# Fitting a minibinder to a DUF5655 protein

A tryptophan sits on a strand of the target, a DUF5655 domain-containing protein from Actinomycetes, facing helix 4 of a 94-residue minibinder. Every structure and binding verdict here comes from computation, not measurement.

Target: MTTDTPHDVEDFFAGSPEGLSIHGAVEEAIRDLGDDIAVRVTKSQIAFQRRTGFAYVWRPGMYVRSDVPAVLSIALRHRVDSARFKEVAHPSPHVWMHHLEMRATADVDAEVRRVARRGLRRRGLTADQTCGAGTSSPRSSTVTECVSAPTAR

Starting binder: EEEVDEVVDKVLRKYEGHFPRISLSQFRNVKRRFRKLAKEKGLPDELVEKVLKRLEEKVRQRKGKKPPPSPEEVVPFLAMMLWFLIYLLRKVLQ

That tryptophan is Trp58, and nearby lies the target's Tyr63, which meets binder helices 1 and 4. Each step makes replacements in the current lead, the best binder so far, and is judged against it.

## Step 1

Q: Does glutamate 73 to lysine make predicted binding stronger or weaker?

A: Neither; about equal. In this pose, neither side chain keeps steady contact with the target from helix 4, which may explain why reversing the charge matters little. The starting design remains the lead.

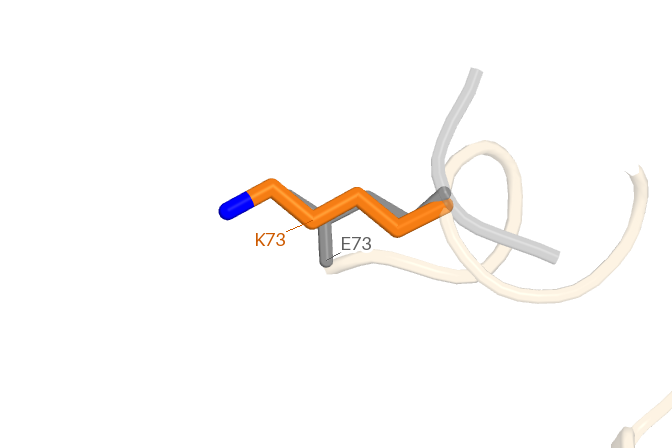
Glutamate 73 to lysine, with the old binder overlaid on the new pose and no target residue near enough to draw; close-ups show old side chains gray, new ones orange and target residues blue. Only one of the repeated predictions is pictured each time, with dashes for its possible hydrogen bonds; the text counts only contacts that most of the models share.

## Step 2

Q: How does phenylalanine 77 to tyrosine affect the computed favourability of binding?

A: It is essentially unaffected. On helix 4, phenylalanine grazes target Thr42 and Gln45, and tyrosine grazes only Gln45. The added hydroxyl finds no partner, and the lead stands.

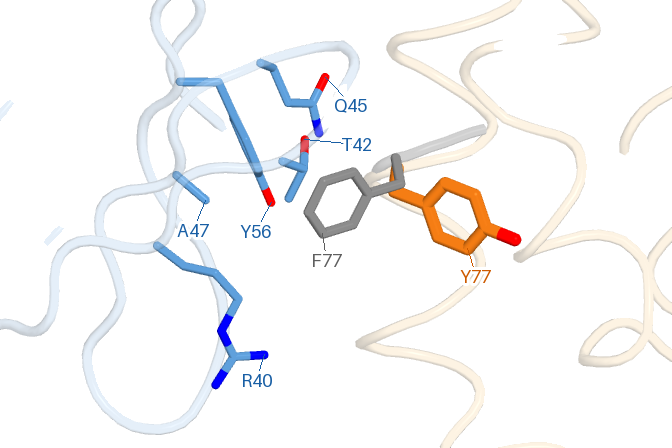
Phenylalanine 77 to tyrosine, with target Thr42 and Gln45.

## Step 3

Q: Would you expect phenylalanine 84 to methionine to help the binder engage?

A: Yes, it is predicted to help greatly. The helix 4 ring lies against target Trp58; methionine keeps that contact and adds Ser44. The pose shifts, bringing binder Leu37 onto target Ala89. A flexible hydrophobic chain plausibly fits here better than a rigid ring. This becomes the current lead.

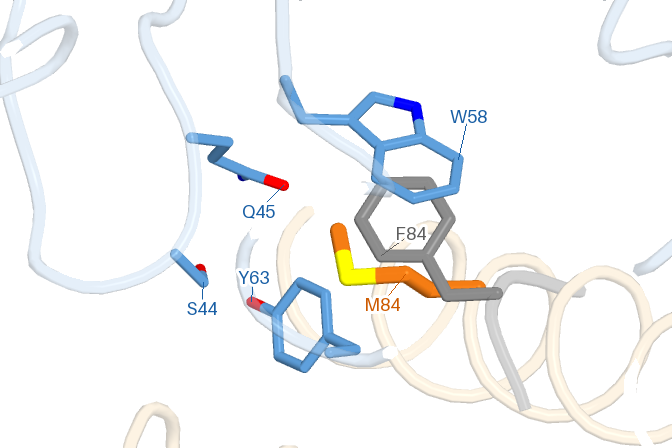
Phenylalanine 84 to methionine, with target Ser44 and Trp58.

## Step 4

Q: What is the net effect of tyrosine 87 to phenylalanine?

A: A large loss in predicted binding. The helix 4 ring still meets target Trp58 and Pro60, but without its hydroxyl it cannot hydrogen-bond to target Glu101. The pose shifts, and binder Lys91 loses its salt bridge to that glutamate. In this arrangement, those polar links may help seat the helix. The lead stands.

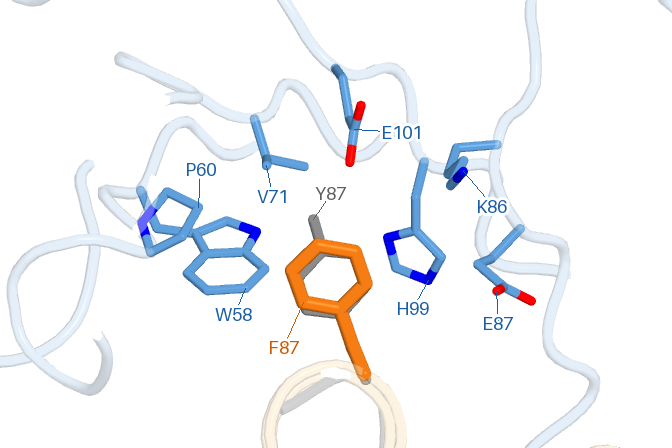
Tyrosine 87 to phenylalanine, with target Trp58, Pro60 and Glu101.

## Step 5

Q: Is modelled binding stronger or weaker with leucine 88 to tyrosine?

A: Much weaker. Tyrosine keeps this helix 4 position's contacts with target Trp58, Pro60, Tyr63 and Val64, even adding a hydrogen bond to the Arg59 backbone. But the pose shifts, and binder Lys10 and Lys14 lose contacts. The ring may suit this hydrophobic patch less than leucine's compact shape. Leucine stays.

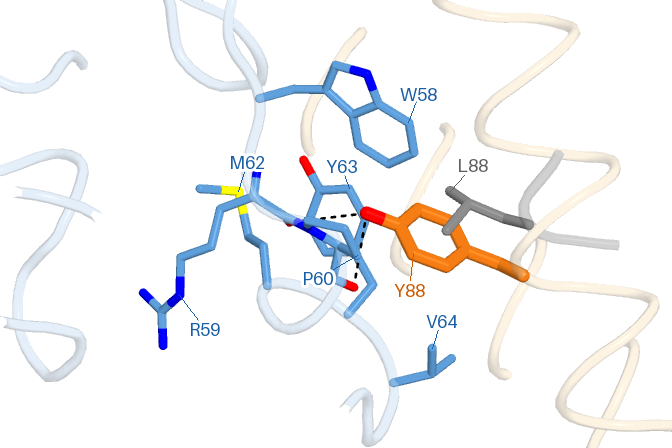
Leucine 88 to tyrosine, with target Trp58, Arg59, Tyr63 and Val64.

## Step 6

Q: What does tryptophan 83 to alanine do to the predicted favourability of binding?

A: It goes up. Tryptophan, on helix 4, rests against target Ala89 and His99. In a shifted pose, alanine meets target Met97 and hydrogen-bonds through its backbone to His99. Removing bulk probably lets the helix settle closer to the strand. This is the new lead.

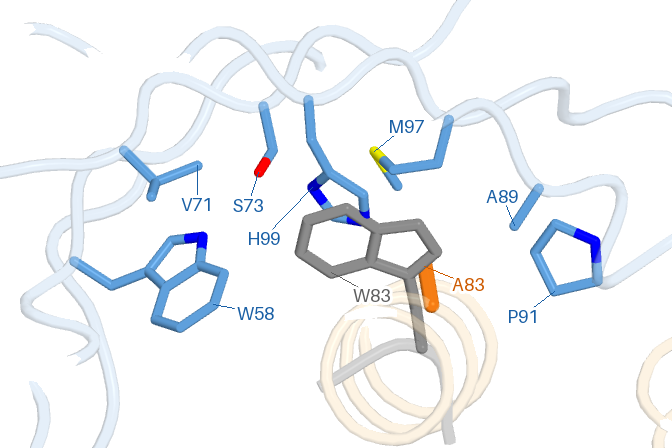
Tryptophan 83 to alanine, with target Ala89, Met97 and His99.

## Step 7

Q: Should arginine 13 to aspartate help engagement?

A: No, predicted engagement seems unaffected. Neither residue has a lasting target contact from helix 1. Binder Glu16 loses its salt bridge to target Lys43, apparently at little cost. The lead is unchanged.

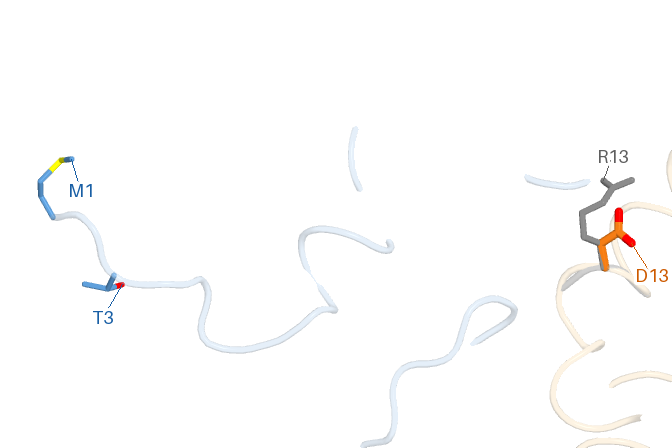
Arginine 13 to aspartate, with target Met1 and Thr3.

## Step 8

Q: What is the net effect of leucine 88 to methionine?

A: A loss in computed binding. Both touch target Trp58, Tyr63 and Val64, so the local contacts do not explain it, though binder Tyr87 loses contact with target Val71. Together with step 5, this suggests a preference for leucine's branched shape. Leucine stays.

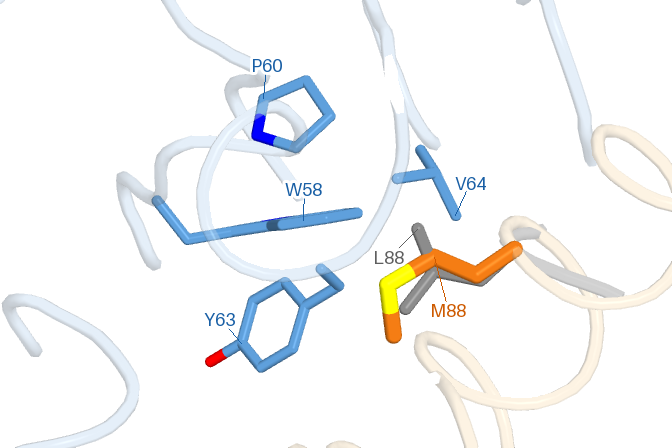
Leucine 88 to methionine, with target Trp58, Tyr63 and Val64.

## Step 9

Q: Is predicted binding stronger or weaker with lysine 14 to glutamate plus tyrosine 87 to methionine?

A: Much weaker. On helix 1, glutamate loses lysine's contact with target Tyr63. Methionine keeps target Trp58 and His99 and adds Glu87, but gives up Val71, Lys86 and the Glu101 hydrogen bond. Either replacement could be responsible, and neither is kept.

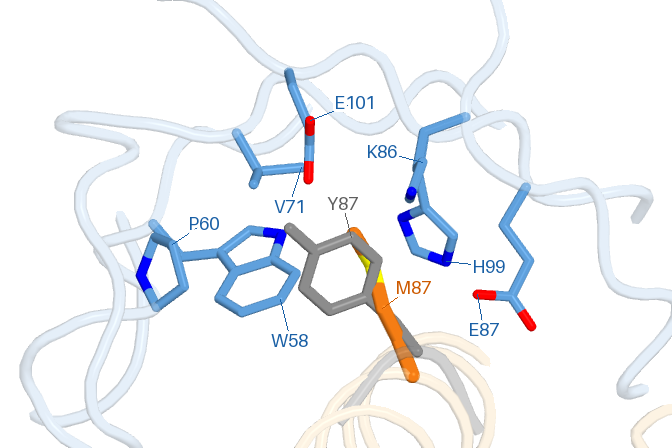
Tyrosine 87 to methionine, with target Trp58, Val71, His99 and Glu101.

## Step 10

Q: How does tyrosine 87 to phenylalanine affect computed favourability in the current lead?

A: It is about unchanged, unlike in step 4. The hydrogen bond to target Glu101 disappears again, but the ring retains Trp58, Val71, Lys86 and His99. With Ala83 in the binder, this broader seat may make the hydroxyl dispensable. The lead keeps tyrosine.

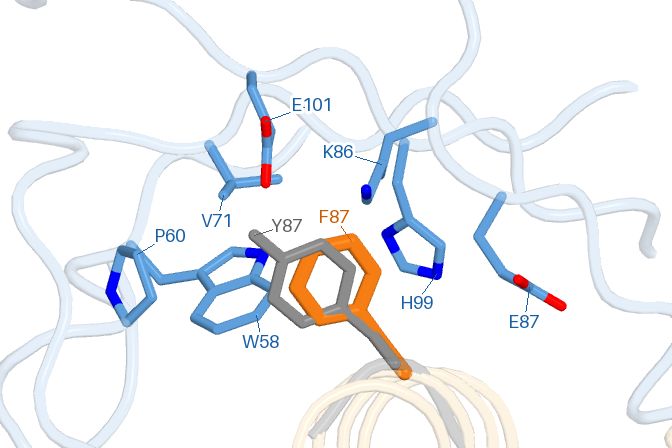
Tyrosine 87 to phenylalanine, with target Trp58, Val71, Lys86 and His99.

## Step 11

Q: Would you expect arginine 90 to methionine to help?

A: No, modelled engagement is about the same. Arginine forms a salt bridge from helix 4 to target Glu87, which methionine only brushes. Binder Ile86 gains contact with target Ala89. The bridge seems expendable, but the lead stands.

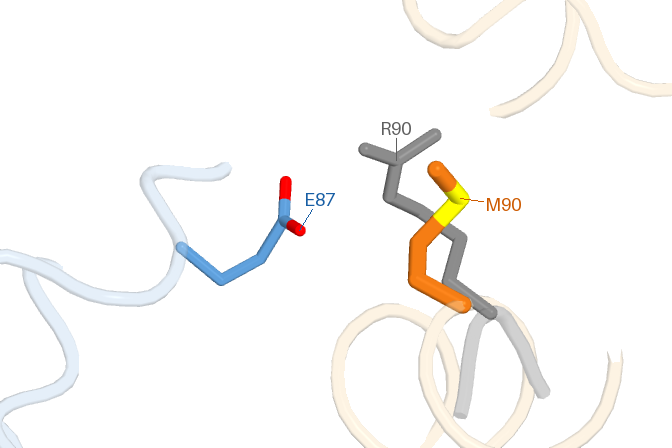
Arginine 90 to methionine, with target Glu87.

## Step 12

Q: What is the net effect of lysine 14 to proline?

A: A loss in predicted binding. Proline still meets target Lys43 and Ser44 but, like glutamate earlier, misses Tyr63. Lysine's long chain probably supplies useful reach, and proline may also distort helix 1. Lysine stays.

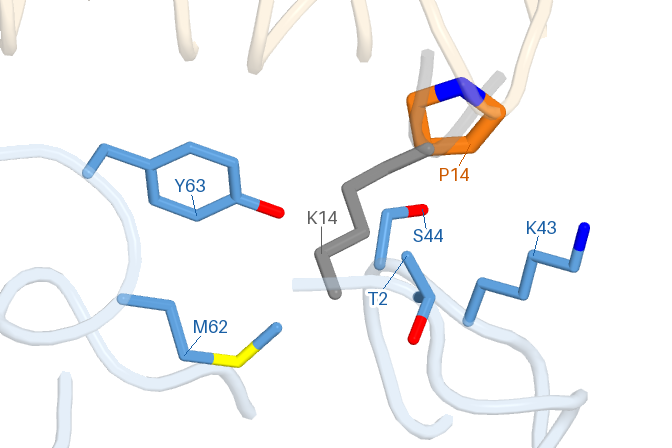
Lysine 14 to proline, with target Lys43, Ser44 and Tyr63.

## Step 13

Q: Is computed binding stronger or weaker with arginine 62 to histidine plus alanine 79 to threonine?

A: Stronger. Position 62, on helix 3, has no steady target contact either way. On helix 4, threonine keeps alanine's contact with target Pro91 and adds Val95. Its extra bulk may fill space beside that loop, but neither replacement is tested alone. Both enter the lead.

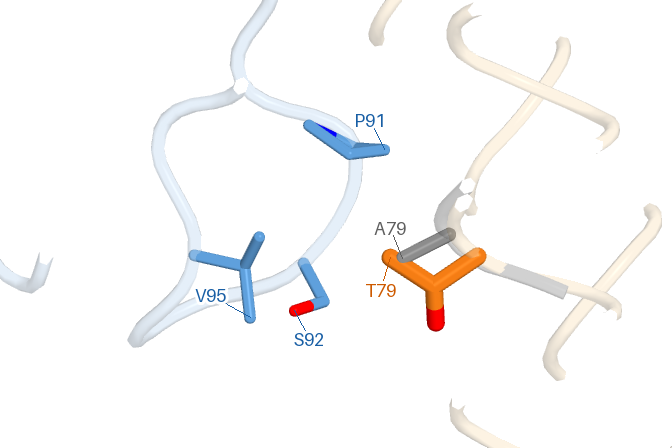
Alanine 79 to threonine, with target Pro91 and Val95.

## Step 14

Q: How do proline 76 to glutamate and methionine 80 to asparagine together affect predicted favourability?

A: It goes down. On helix 4, glutamate trades proline's contact with target Thr52 for hydrogen bonds to Tyr56 and the Gly53 backbone. Methionine spans target Tyr56, Trp58, Ser73 and Met97, whereas short, polar asparagine reaches only Tyr56. Lost hydrophobic contact may contribute, though the effects are entangled. Neither is kept.

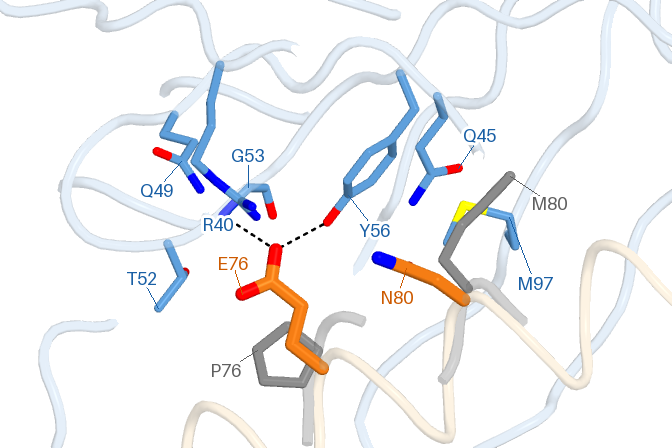
Proline 76 to glutamate and methionine 80 to asparagine, with target Thr52, Gly53, Tyr56 and Met97.

## Step 15

Q: Should proline 76 to glutamate alone help engagement?

A: No, it is predicted to hinder it. Glutamate touches target Thr52 and hydrogen-bonds to the Gly53 backbone, yet binder Phe77 loses target Thr42 and Gln45. Proline's rigidity may help shape this part of helix 4. The lead stands.

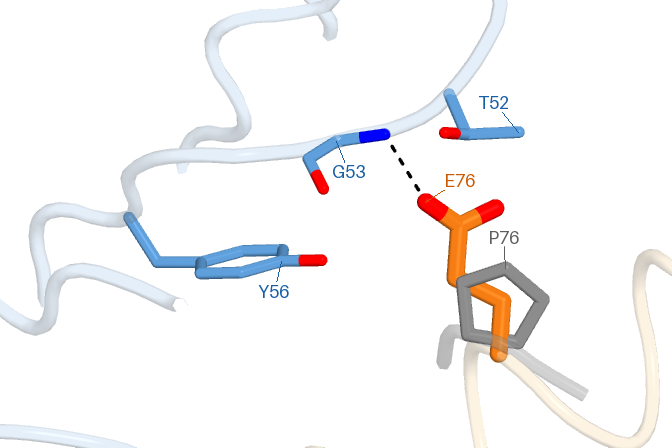
Proline 76 to glutamate, with target Thr52 and Gly53.

## Step 16

Q: What is the net effect of proline 76 to glutamate plus arginine 90 to lysine?

A: A loss in modelled binding. Lysine preserves the salt bridge to target Glu87, while glutamate bonds to the target's Gly53 backbone and leaves Thr52. Step 15 suggests that replacing proline is enough to explain the loss. Neither is kept.

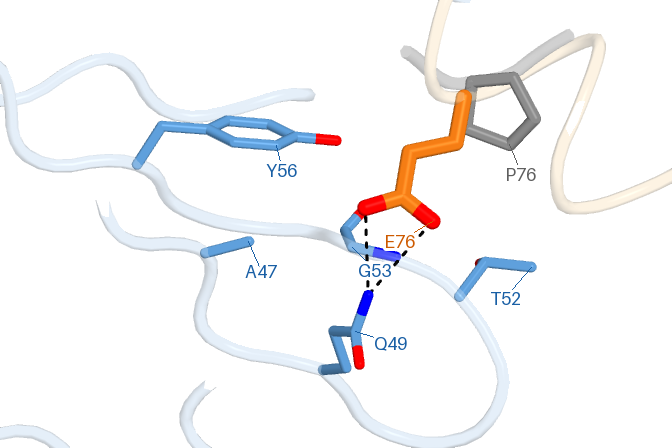
Proline 76 to glutamate, with target Thr52, Gly53 and Tyr56.

## Step 17

Q: Is predicted binding stronger or weaker with isoleucine 86 to lysine plus tyrosine 87 to arginine?

A: Much weaker, and the variant cannot be placed reliably, so its contacts are unknown. In the lead, isoleucine skims target Glu87, while tyrosine meets Trp58, Lys86, His99 and Glu101. Losing the ring or adding positive charge to helix 4 could be responsible. The lead stands.

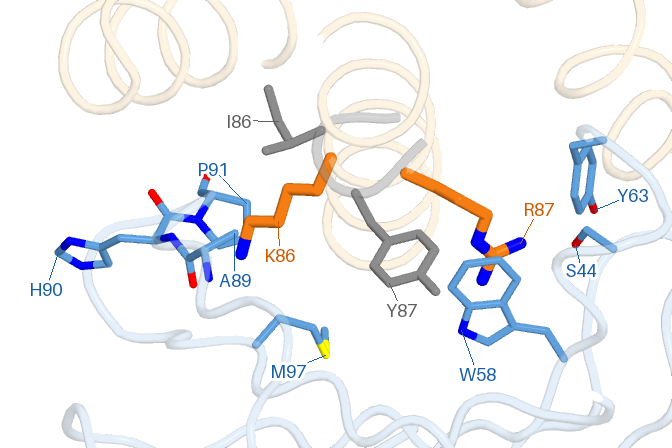
Isoleucine 86 to lysine and tyrosine 87 to arginine, overlaid on the earlier pose, with target Trp58, Ala89 and Met97.

## Step 18

Q: How does lysine 10 to arginine affect computed favourability?

A: It barely moves. Both long chains lie against target Tyr63 from helix 1. Arginine adds a hydrogen bond to that residue's backbone without evident benefit, so the lead keeps lysine.

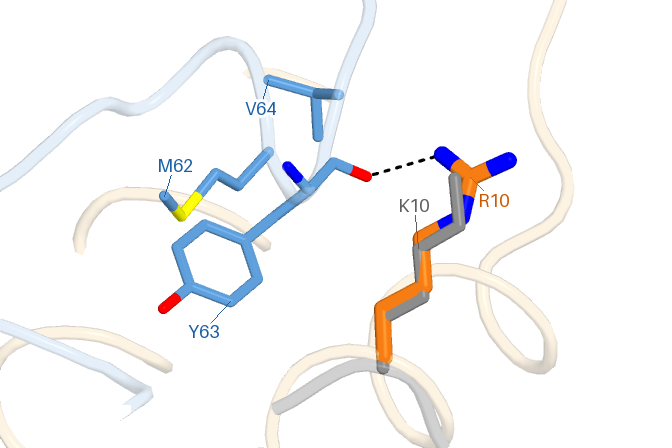
Lysine 10 to arginine, with target Tyr63.

## What the predictions favor

The best design comes from step 13 and carries His62, Thr79, Ala83 and Met84. It is predicted to bind far better than the start, with a confidently modelled interface.

Final binder: EEEVDEVVDKVLRKYEGHFPRISLSQFRNVKRRFRKLAKEKGLPDELVEKVLKRLEEKVRQHKGKKPPPSPEEVVPFLTMMLAMLIYLLRKVLQ

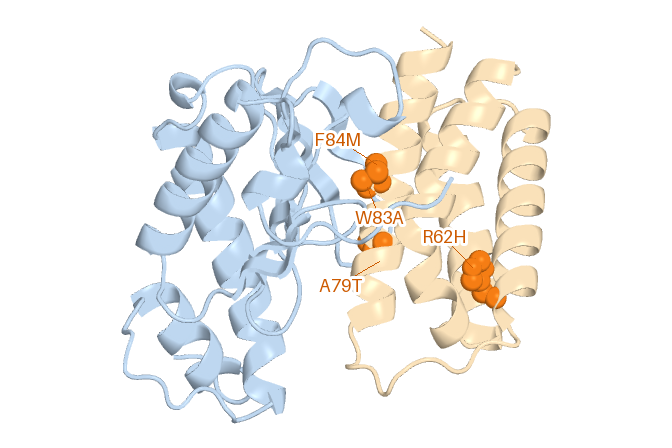
The final complex, with the target pale blue, the binder pale orange and side chains that differ from the start as orange spheres.

The predictions favor a closely fitted, largely hydrophobic helix 4. Target Trp58 is met by binder Met80, flexible Met84, branched Leu88 and an aromatic ring at 87, whose hydroxyl matters in one background but not another. Binder position 83 does better small, beside target Met97 and His99. Binder Thr79 meets target Pro91 and Val95, though it shares any credit with His62. On helix 1, long Lys14 and either lysine or arginine at 10 reach target Tyr63.

In the binder, the predictions argue against bulky rings at 83, 84 and 88, methionine at 88, proline at 14 and glutamate at 76. Non-aromatic residues at 87 and asparagine at 80 are suspect, though tested only in pairs. An added hydrogen bond does not by itself improve predicted binding; on this target, fit appears to count for more.